# Editing an antibody Fv against a chalcone isomerase domain-containing protein

The surface this antibody covers is a strand and loop rich in aromatic and aliphatic side chains, with more polar helices alongside. It belongs to a chalcone isomerase domain-containing protein from Litorilituus sediminis.

Target sequence: MKQVGSAKFSLLFWDIYESTLYTHSGTYSSLQSDSPVYFKIRYLRDISSQELIARTLEQWQHLAIPDEKIEQYSELLTDLWPDIKAGDSLALLKTASQSQFFFNDKAIGMVDNQQFGDDFLSIWLSTNTSQPALRRQLLGVQYDGS

Starting antibody: VH: QVQLQESGPGLVKPSETLSLTCTVSGGSIGKGYPTWGWIRQPPGKGLEWIGSILLKNLTYYNPSLKSRVTISVDTSKNQFSLKMNSMTAADTAVYYCAREPLEYSDDMGKYVLAGFQYWGQGTLVTVSS VL: QSALTQPPSVSGAPGQRVAISCTGSSANIGAGNPVHWYQQLPRTAPKLLIYGNSKRPSGVPDRFSGSQSGTSASLVITGLQPEDEADYFCQSTDDRSAETVFGTGTKVTVL

Structure prediction before any mutation:
């Protein structure tokens, strides 16, 4: 797979994480694409699984994902996500029908829910993302301004 | 829309601990990436930043006060707090709580402070025996 | 403990222009960290006047302007009015000490 773009999320004095988006073409089309998307986050600080899940739920609330879905997703993530130490990576391979999580490049579990991958990636890639600068960097120049 | 209100004692004895609480209304303290800060002003003097907290656990403090200051967040009460140990007469001041958001800086490639837009009305704390 | 340096006072007649300097270092203003300005009327909390070096919040008149160059910043008030008599403070971030720093403060007097 080819890199589409990458972004570092830094707040004031702290680097929080680096993220990289990959596709087969090296470009990204809309979230309705059936082509595989690989999204990898390398964390630069320790974060507990409970805190990571809480931040994820907040982002889905910002995107107006229905509470019913958020509750279902929270239970799935509680079973899958480990505590993070600085230097660890967490990645999602999204296909048309399912999503596979990787921790430090090792498969840790699959989410067999067709909507989950799009809802998860929308945190970074939606036009309504709370992080529009990160979105521009992840999508590269060809998607900026749409 | 966002409103902040300080609460706590107005009189503290020397060597004792000051405990102040800031109650936030018109918005959730746990949402987004604002910073929550404490600033003080001795009578007739300038502003001195005490410390701030981001994401409930990223604290940063005035280095001259750091050894005796703790700032914490209670999201269930929508409050953040200041504790300052070993109070002296020099600590007599008006204490403000305030909210300072982050904005992305393209030039610096990161989120940076964007100024304290929301302030409490301030509370006078007198340190006297 | 660190502070940005401001003149203790400046004065001007109504309608005139005053400028307030805010001098920092390579660790704060000179590192590219933005400068913010506050107006404080007697017995009130500070009010954000300028942020991000030169941006005005809604409701702040355009006779207030800010700029930054090198390790310093400046607040300019044109068309000085009696209600501009107040204390003014600058603020920035210091990267070396990982802190917020305020300026020493400037009293503006309208003659």
């Amino acid at each position: 797979m080819k890199q589409v773009g990458s972004a570092k999320f830094s707040l004031l004095f702290w680097d929080i994480y680096e993220s990289t988006l990959y596709t087969h073409s090296g470009t990204y089309s809309s979230l309705q694409s059936d082509s595989p998307v690989y999204f990898k986050i390398r964390y630069l600080r320790d974060i507990s699984s409970q805190e990571l899940i809480a931040r994820t739920l907040e982002q889905w609330q910002h995107l107006a994902i229905p509470d019913e879905k958020i509750e279902q997703y929270s239970e799935l993530l509680t079973d899958l996500w480990p505590d993070i130490k600085a230097g660890d990576s967490l990645a999602l391979l999204k296909t048309a029908s399912q999503s596979q999580f990787f921790f430090n490049d090792k498969a840790i579990g699959m989410v067999d829910n067709q909507q989950f991958g799009d809802d998860f990636l929308s945190i970074w890639l939606s036009t309504n993302t709370s992080q529009p600068a990160l979105r521009r960097q992840l999508l590269g120049v060809q998607y900026d301004g749409s | 829309q966002v409103q902040l209100q300080e609460s706590g004692p107005g009189l503290v004895k020397p060597s004792e601990t000051l405990s102040l609480t800031c109650t936030v209304s018109g918005g959730s303290i746990g949402k987004g990436y604002p910073t929550w800060g404490w600033i003080r002003q001795p009578p007739g003097k300038g502003l001195e930043w005490i410390g701030s907290i981001l994401l409930k656990n990223l604290t940063y403090y005035n280095p001259s006060l750091k050894s005796r200051v703790t700032i914490s967040v209670d999201t269930s009460k929508n409050q953040f707090s200041l504790k300052m140990n070993s109070m002296t007469a020099a600590d007599t001041a008006v204490y403000y709580c305030a909210r300072e958001p982050l904005e992305y800086s393209d030039d610096m490639g990161k989120y940076v402070l964007a100024g304290f837009q929301y302030w409490g009305q301030g509370t006078l704390v007198t340190v006297s025996s | 403990q660190s502070a940005l340096t401001q003149p203790p006072s400046v004065s001007g007649a109504p309608g005139q222009r005053v400028a307030i300097s805010c001098t920092g270092s390579s660790a704060n203003i000179g590192a590219g960290n933005p400068v913010h300005w506050y107006q404080q009327l007697p017995r009130t909390a500070p009010k954000l006047l300028i942020y991000g070096n030169s941006k005005r919040p809604s409701g702040v008149p355009d006779r207030f302007s800010g700029s930054q160059s090198g390790t310093s910043a400046s607040l300019v008030i044109t068309g000085l009015q009696p209600e501009d008599e107040a204390d003014y403070f600058c603020q920035s971030t210091d990267d070396r000490s990982a802190e917020t720093v305020f300026g020493t403060g400037t009293k503006v007097t309208v003659l």

Numbering runs sequentially along each chain, without an antibody scheme. Nothing here is measured: the structures are predicted, and each outcome comes from comparing their computed interface scores.

At the start, heavy-chain Tyr111 pairs its backbone with target Ser10 and Leu12, while neighboring loops gather around target Phe9, Leu11, Phe13 and Trp14. Each mutant is built on the incumbent, the best design so far, and its edits are kept only if it proves superior.

1. What happens with light-chain p.Asp94Val, in CDR-L3? The edit is computed to be unfavorable. The aspartate only grazes target Phe13, the valine makes no lasting contact, and light-chain Thr93 loses its packing on that ring. Perhaps the aspartate matters mainly for the shape of its loop.

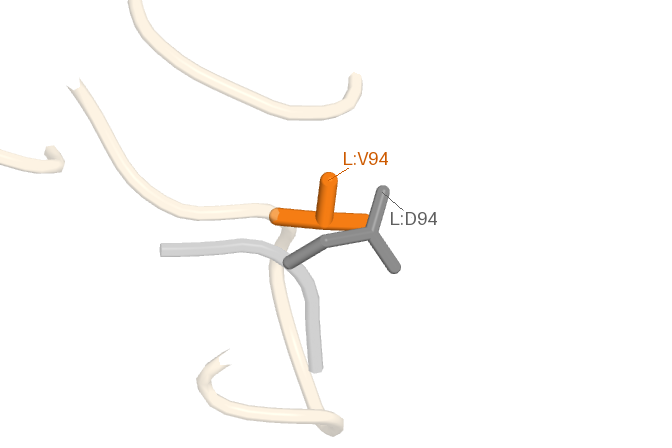
Light-chain p.Asp94Val is shown with the old side chain gray and the new one orange; target residues, blue in close-ups, are too distant to appear here. Each close-up shows one of several predicted models, with close polar atoms joined by dashes; only those that persist from model to model count as bonds in the text.

2. How do heavy-chain p.Tyr60Met, p.Tyr111Leu and p.Leu113Tyr fare alongside light-chain p.Thr93Val? This mutant is far inferior by the score. Heavy-chain Leu111 lies against target Ser130 and Gln131 without the tyrosine's backbone pairing, and heavy-chain Met60 loses target Leu12. Heavy-chain Tyr113 adds target Leu11, while light-chain Val93 stays on target Phe13. The antibody shifts, and the salt bridge to target Arg136 disappears. Lost strand pairing is a plausible cause, but no single edit can be blamed.

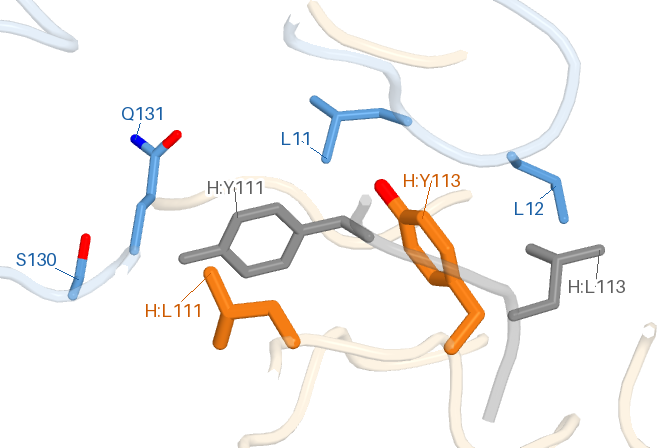
Heavy-chain p.Tyr111Leu and p.Leu113Tyr appear with target Leu11, Leu12, Ser130 and Gln131, the old binder overlaid on the new pose.

3. What of light-chain p.Ala98Lys, in CDR-L3? It is superior by the score and becomes the incumbent. Both residues rest against target Phe13, though lysine's long hydrocarbon stem may offer the ring more surface. Elsewhere, heavy-chain Tyr33 reaches target Arg55, and heavy-chain Tyr104 trades a hydrogen bond to target Gln137 for packing against target Gln131 and Pro132.

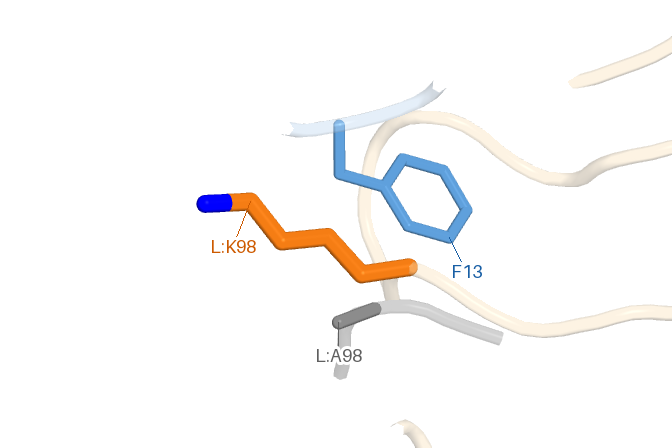
Light-chain p.Ala98Lys is drawn beside target Phe13.

4. Where does nearby light-chain p.Asp95Leu lead? The mutant is inferior by the score. Leucine settles against target Phe13, which the aspartate merely brushed, but heavy-chain Tyr104 reverses its recent trade and heavy-chain Asp106 loses a hydrogen bond to target Ala133. A local hydrophobic gain can apparently be outweighed elsewhere.

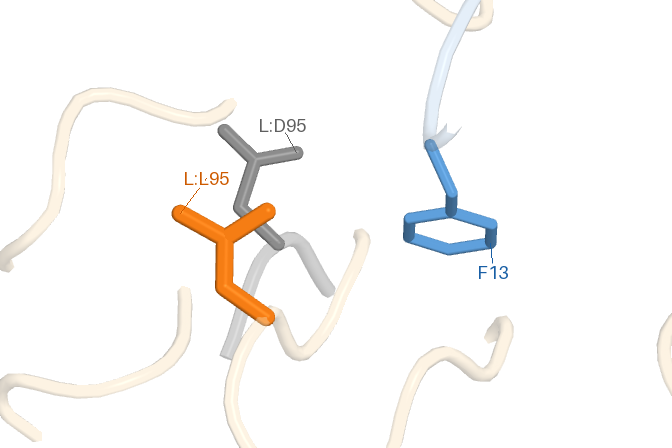
Light-chain p.Asp95Leu is shown with target Phe13.

5. What follows from heavy-chain p.Asp106Phe, in CDR-H3? The change is computed to be unfavorable. Aspartate forms a salt bridge with target Arg136 and a hydrogen bond to the backbone of target Ala133. The phenyl ring can make neither and leans on target Pro132 instead. Bonds to the backbone of target Ser10 and Leu12 are also lost, suggesting that the charge helps anchor the whole loop.

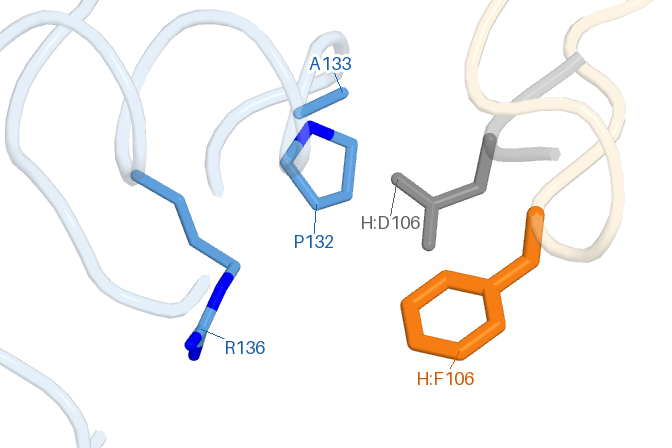
Heavy-chain p.Asp106Phe appears with target Pro132, Ala133 and Arg136.

6. How does CDR-H2 respond to heavy-chain p.Tyr60Thr? By the score, the result is inferior. Tyrosine spans target Leu12, Phe13 and Trp14, whereas threonine reaches only the two aromatics. The salt bridge to target Arg136 goes too. Threonine is probably too small to cover this loop.

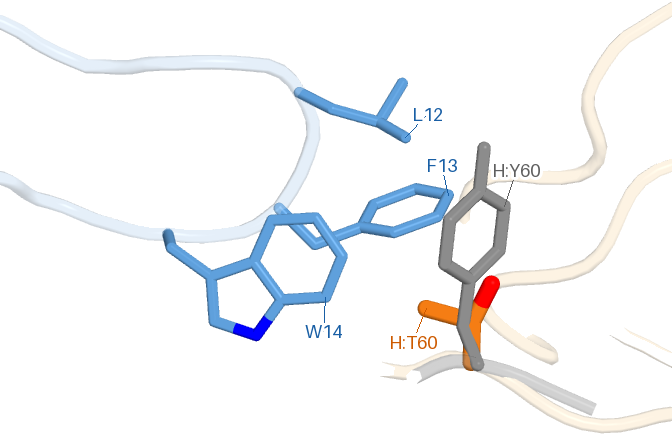
Heavy-chain p.Tyr60Thr is drawn with target Leu12, Phe13 and Trp14.

7. What if heavy-chain p.Leu55Trp comes with light-chain p.Asp94Phe, p.Asp95Phe and p.Lys98Ile? Together they are computed to be unfavorable. The tryptophan lies against target Leu11 and Trp14, where leucine made only glancing contact with the target. However, neither phenylalanine finds a steady partner, and isoleucine meets target Leu12 in place of Phe13. The antibody moves, and heavy-chain Leu54 and Tyr60 each lose some packing. The individual effects cannot be separated.

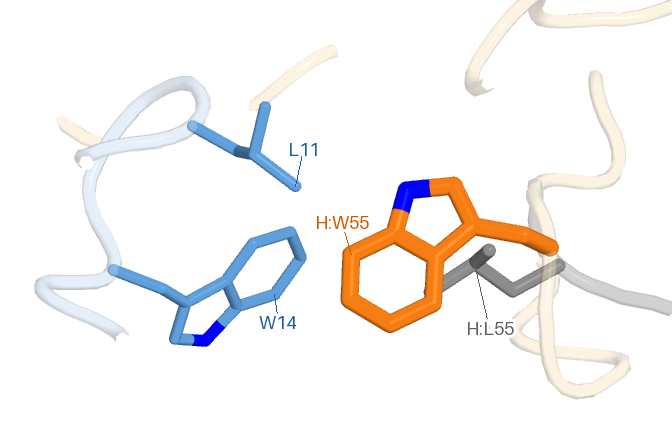
Heavy-chain p.Leu55Trp appears with target Leu11 and Trp14, the old binder superimposed on the new pose.

8. And heavy-chain p.Tyr60Asn? This mutant is inferior to the incumbent by the score. Like threonine and methionine, asparagine keeps target Phe13 and Trp14 but gives up Leu12. Heavy-chain Asp106 also loses its bonds to target Ala133 and Arg136. The pattern suggests that a broad ring suits this position.

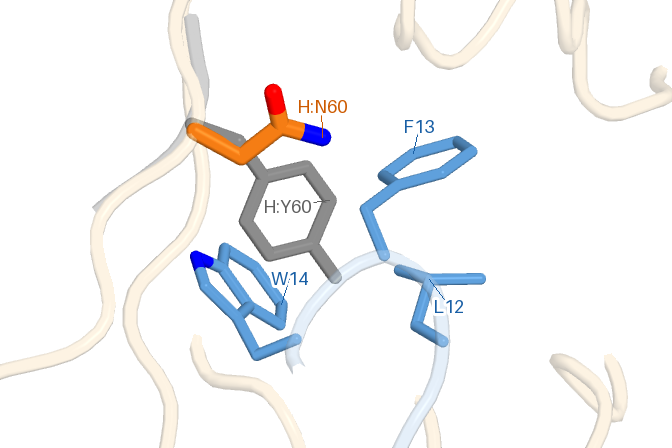
Heavy-chain p.Tyr60Asn is shown with target Leu12, Phe13 and Trp14.

9. What does heavy-chain p.Leu113Ala do in CDR-H3? It is computed to be favorable and is carried forward. Leucine sat against target Leu12; alanine scarcely reaches it, and heavy-chain Leu102 takes up the contact. That contact also arose in inferior mutants, so it is an incomplete explanation. The smaller side chain may relieve crowding.

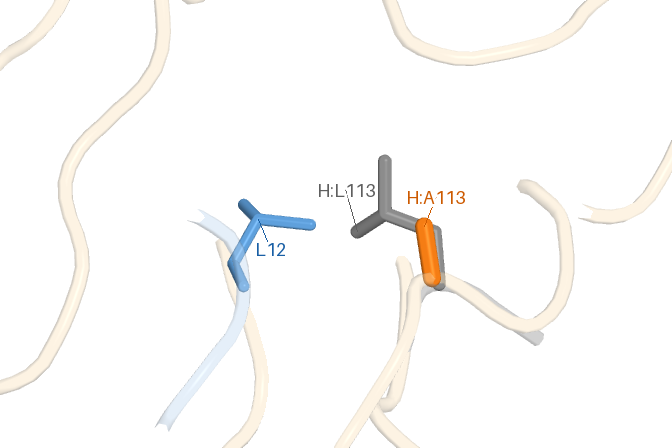
Heavy-chain p.Leu113Ala is drawn beside target Leu12.

10. How about heavy-chain p.Gly30Ser, p.Pro34Lys and p.Tyr104Phe with light-chain p.Glu99Met? The combination is superior by the score, and all four edits enter the incumbent. Heavy-chain Phe104 keeps the tyrosine's packing on target Gln131, Pro132 and Ala133, and now nestles against target Leu134 instead of hydrogen bonding to its backbone. Heavy-chain Ser30 retains glycine's backbone bond to target Arg55, heavy-chain Lys34 has no stable contact, and light-chain Met99 skims target Phe13 as glutamate did. Of these, the ring's contacts change most, but none of the edits is tested alone.

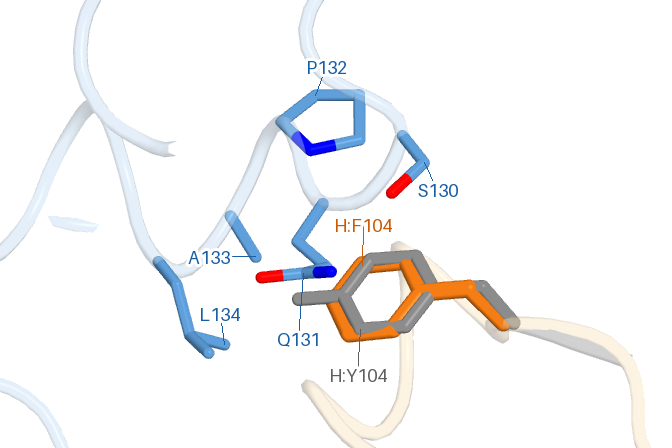
Heavy-chain p.Tyr104Phe appears with target Ser130, Gln131, Pro132, Ala133 and Leu134.

11. What comes of heavy-chain p.Lys31Gly, in CDR-H1? The score is essentially unchanged, so the incumbent stays. Either residue only brushes target Arg55 and Glu58, which suggests that the lysine's charge contributes little.

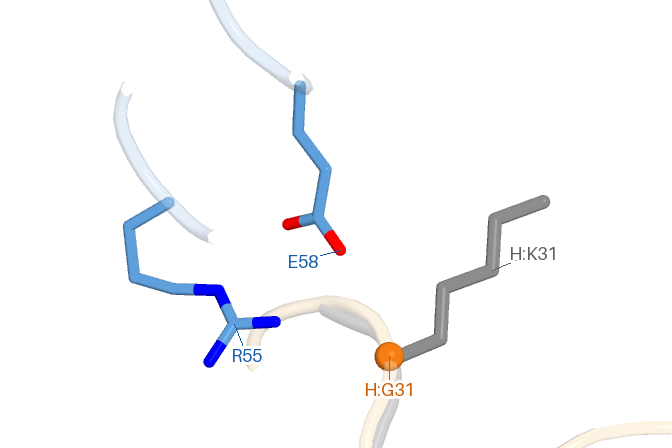
Heavy-chain p.Lys31Gly is shown near target Arg55 and Glu58.

12. What is the effect of heavy-chain p.Ser30Gln, p.Leu58Ile, p.Leu102Phe and p.Asp107Leu together? They are computed to be strongly unfavorable. Glutamine loses the backbone bond to target Arg55, and isoleucine keeps target Trp14 but lets go of Arg45. The new phenylalanine adds target Leu12 to Leu11, while heavy-chain position 107 remains without a steady partner. Heavy-chain Tyr33 and Phe104 also shed contacts. The rim of the interface seems to loosen, though the responsible edit is unknown.

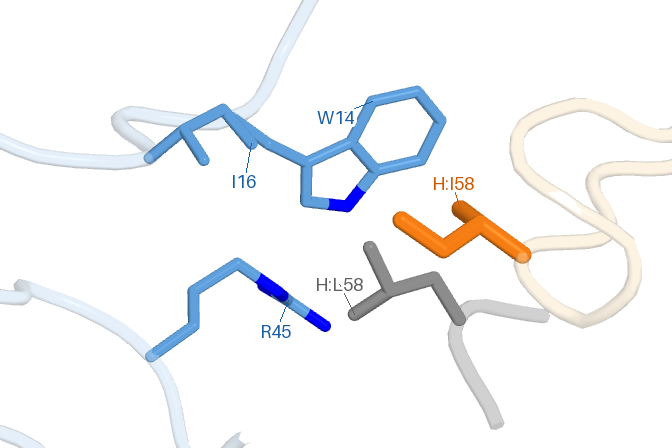
Heavy-chain p.Leu58Ile is drawn with target Trp14, Ile16 and Arg45.

13. How does light-chain p.Lys98Tyr compare? It comes out about level, and lysine is retained. Both side chains lie against target Phe13, so lysine's advantage over alanine probably reflects size more than charge.

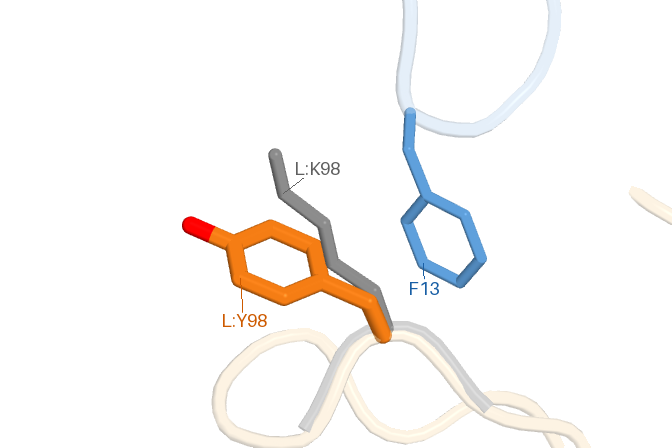
Light-chain p.Lys98Tyr appears beside target Phe13.

14. What happens with heavy-chain p.Tyr111Met? By the score, it is far inferior. Methionine preserves the backbone pairing and the packing on target Phe9 and Leu11, but loses both the packing and the hydrogen bond to target Gln131. Heavy-chain Phe104 slides off target Pro132 and Ala133. Backbone pairing thus seems insufficient: the tyrosine's ring and hydroxyl may be needed to engage the strand and target Gln131 at once, which leucine also failed to do.

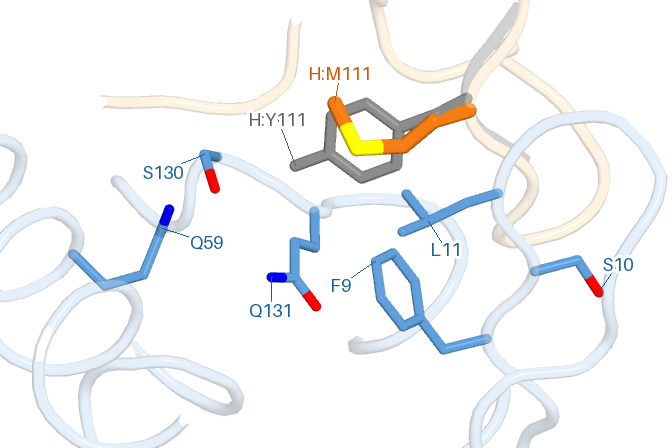
Heavy-chain p.Tyr111Met is shown with target Phe9, Ser10, Leu11, Gln59, Ser130 and Gln131.

15. What about heavy-chain p.Asp107Met? It is computed to be roughly neutral and is not kept. Neither residue holds a contact with the target, so this CDR-H3 position presumably gains little from either charge or hydrophobicity.

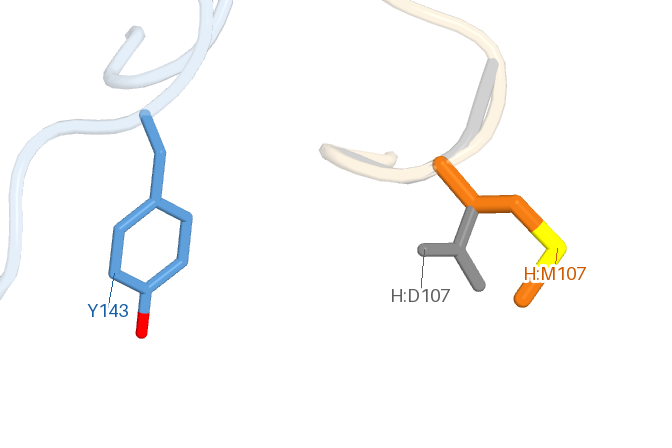
Heavy-chain p.Asp107Met is drawn with target Tyr143.

16. And next door, heavy-chain p.Met108Leu? The score hardly moves, and the incumbent stands. Neither side chain engages the target steadily, a reminder that a residue can sit in CDR-H3 and still lie outside the interface.

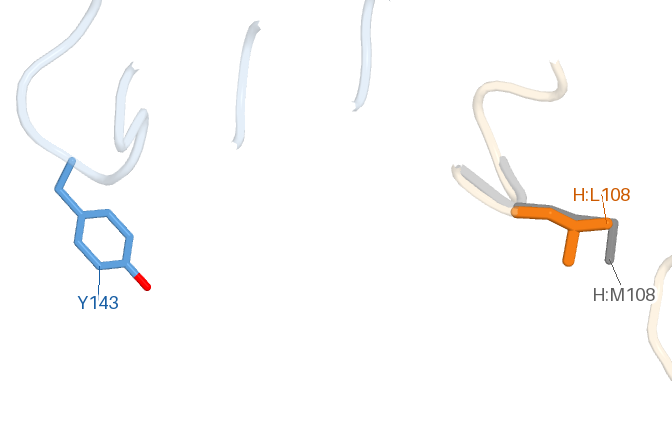
Heavy-chain p.Met108Leu appears with target Tyr143.

The best design overall is mutant 10, carrying heavy-chain p.Gly30Ser, p.Pro34Lys, p.Tyr104Phe and p.Leu113Ala with light-chain p.Ala98Lys and p.Glu99Met. It is far superior to the start by the score, and its interface is predicted with confidence.

Final antibody: VH: QVQLQESGPGLVKPSETLSLTCTVSGGSISKGYKTWGWIRQPPGKGLEWIGSILLKNLTYYNPSLKSRVTISVDTSKNQFSLKMNSMTAADTAVYYCAREPLEFSDDMGKYVAAGFQYWGQGTLVTVSS VL: QSALTQPPSVSGAPGQRVAISCTGSSANIGAGNPVHWYQQLPRTAPKLLIYGNSKRPSGVPDRFSGSQSGTSASLVITGLQPEDEADYFCQSTDDRSKMTVFGTGTKVTVL

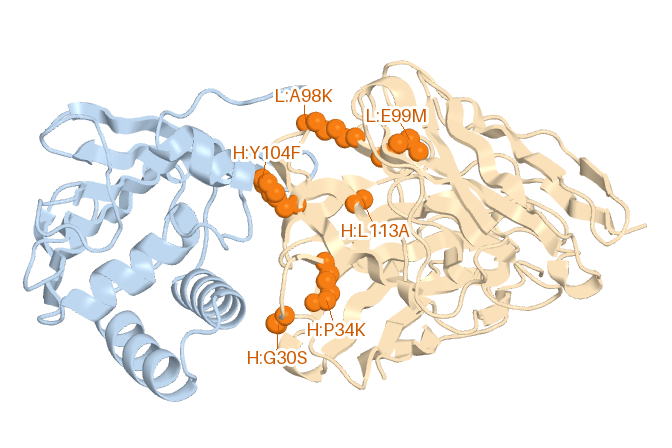
The final complex shows the target in pale blue and the binder in pale orange, with side chains that differ from the start as orange spheres.

What, then, does this target want? The predictions favor tyrosine at heavy-chain 111, linking the target's strand to its Gln131, and at heavy-chain 60, spanning target Leu12, Phe13 and Trp14. They favor aspartate at heavy-chain 106 opposite target Arg136, a small residue at heavy-chain 113, and lysine or tyrosine at light-chain 98 against target Phe13. With less direct evidence, they support a ring at heavy-chain 104 over target Gln131 to Leu134, and heavy-chain Tyr33 and the CDR-H2 leucines around target Leu11 and Trp14. They are indifferent to the single edits tried at heavy-chain 31, 107 and 108. They disfavor hydrophobic replacements for light-chain Asp94 and Asp95, loss of either key tyrosine, and trading the salt bridge to target Arg136 for bulk.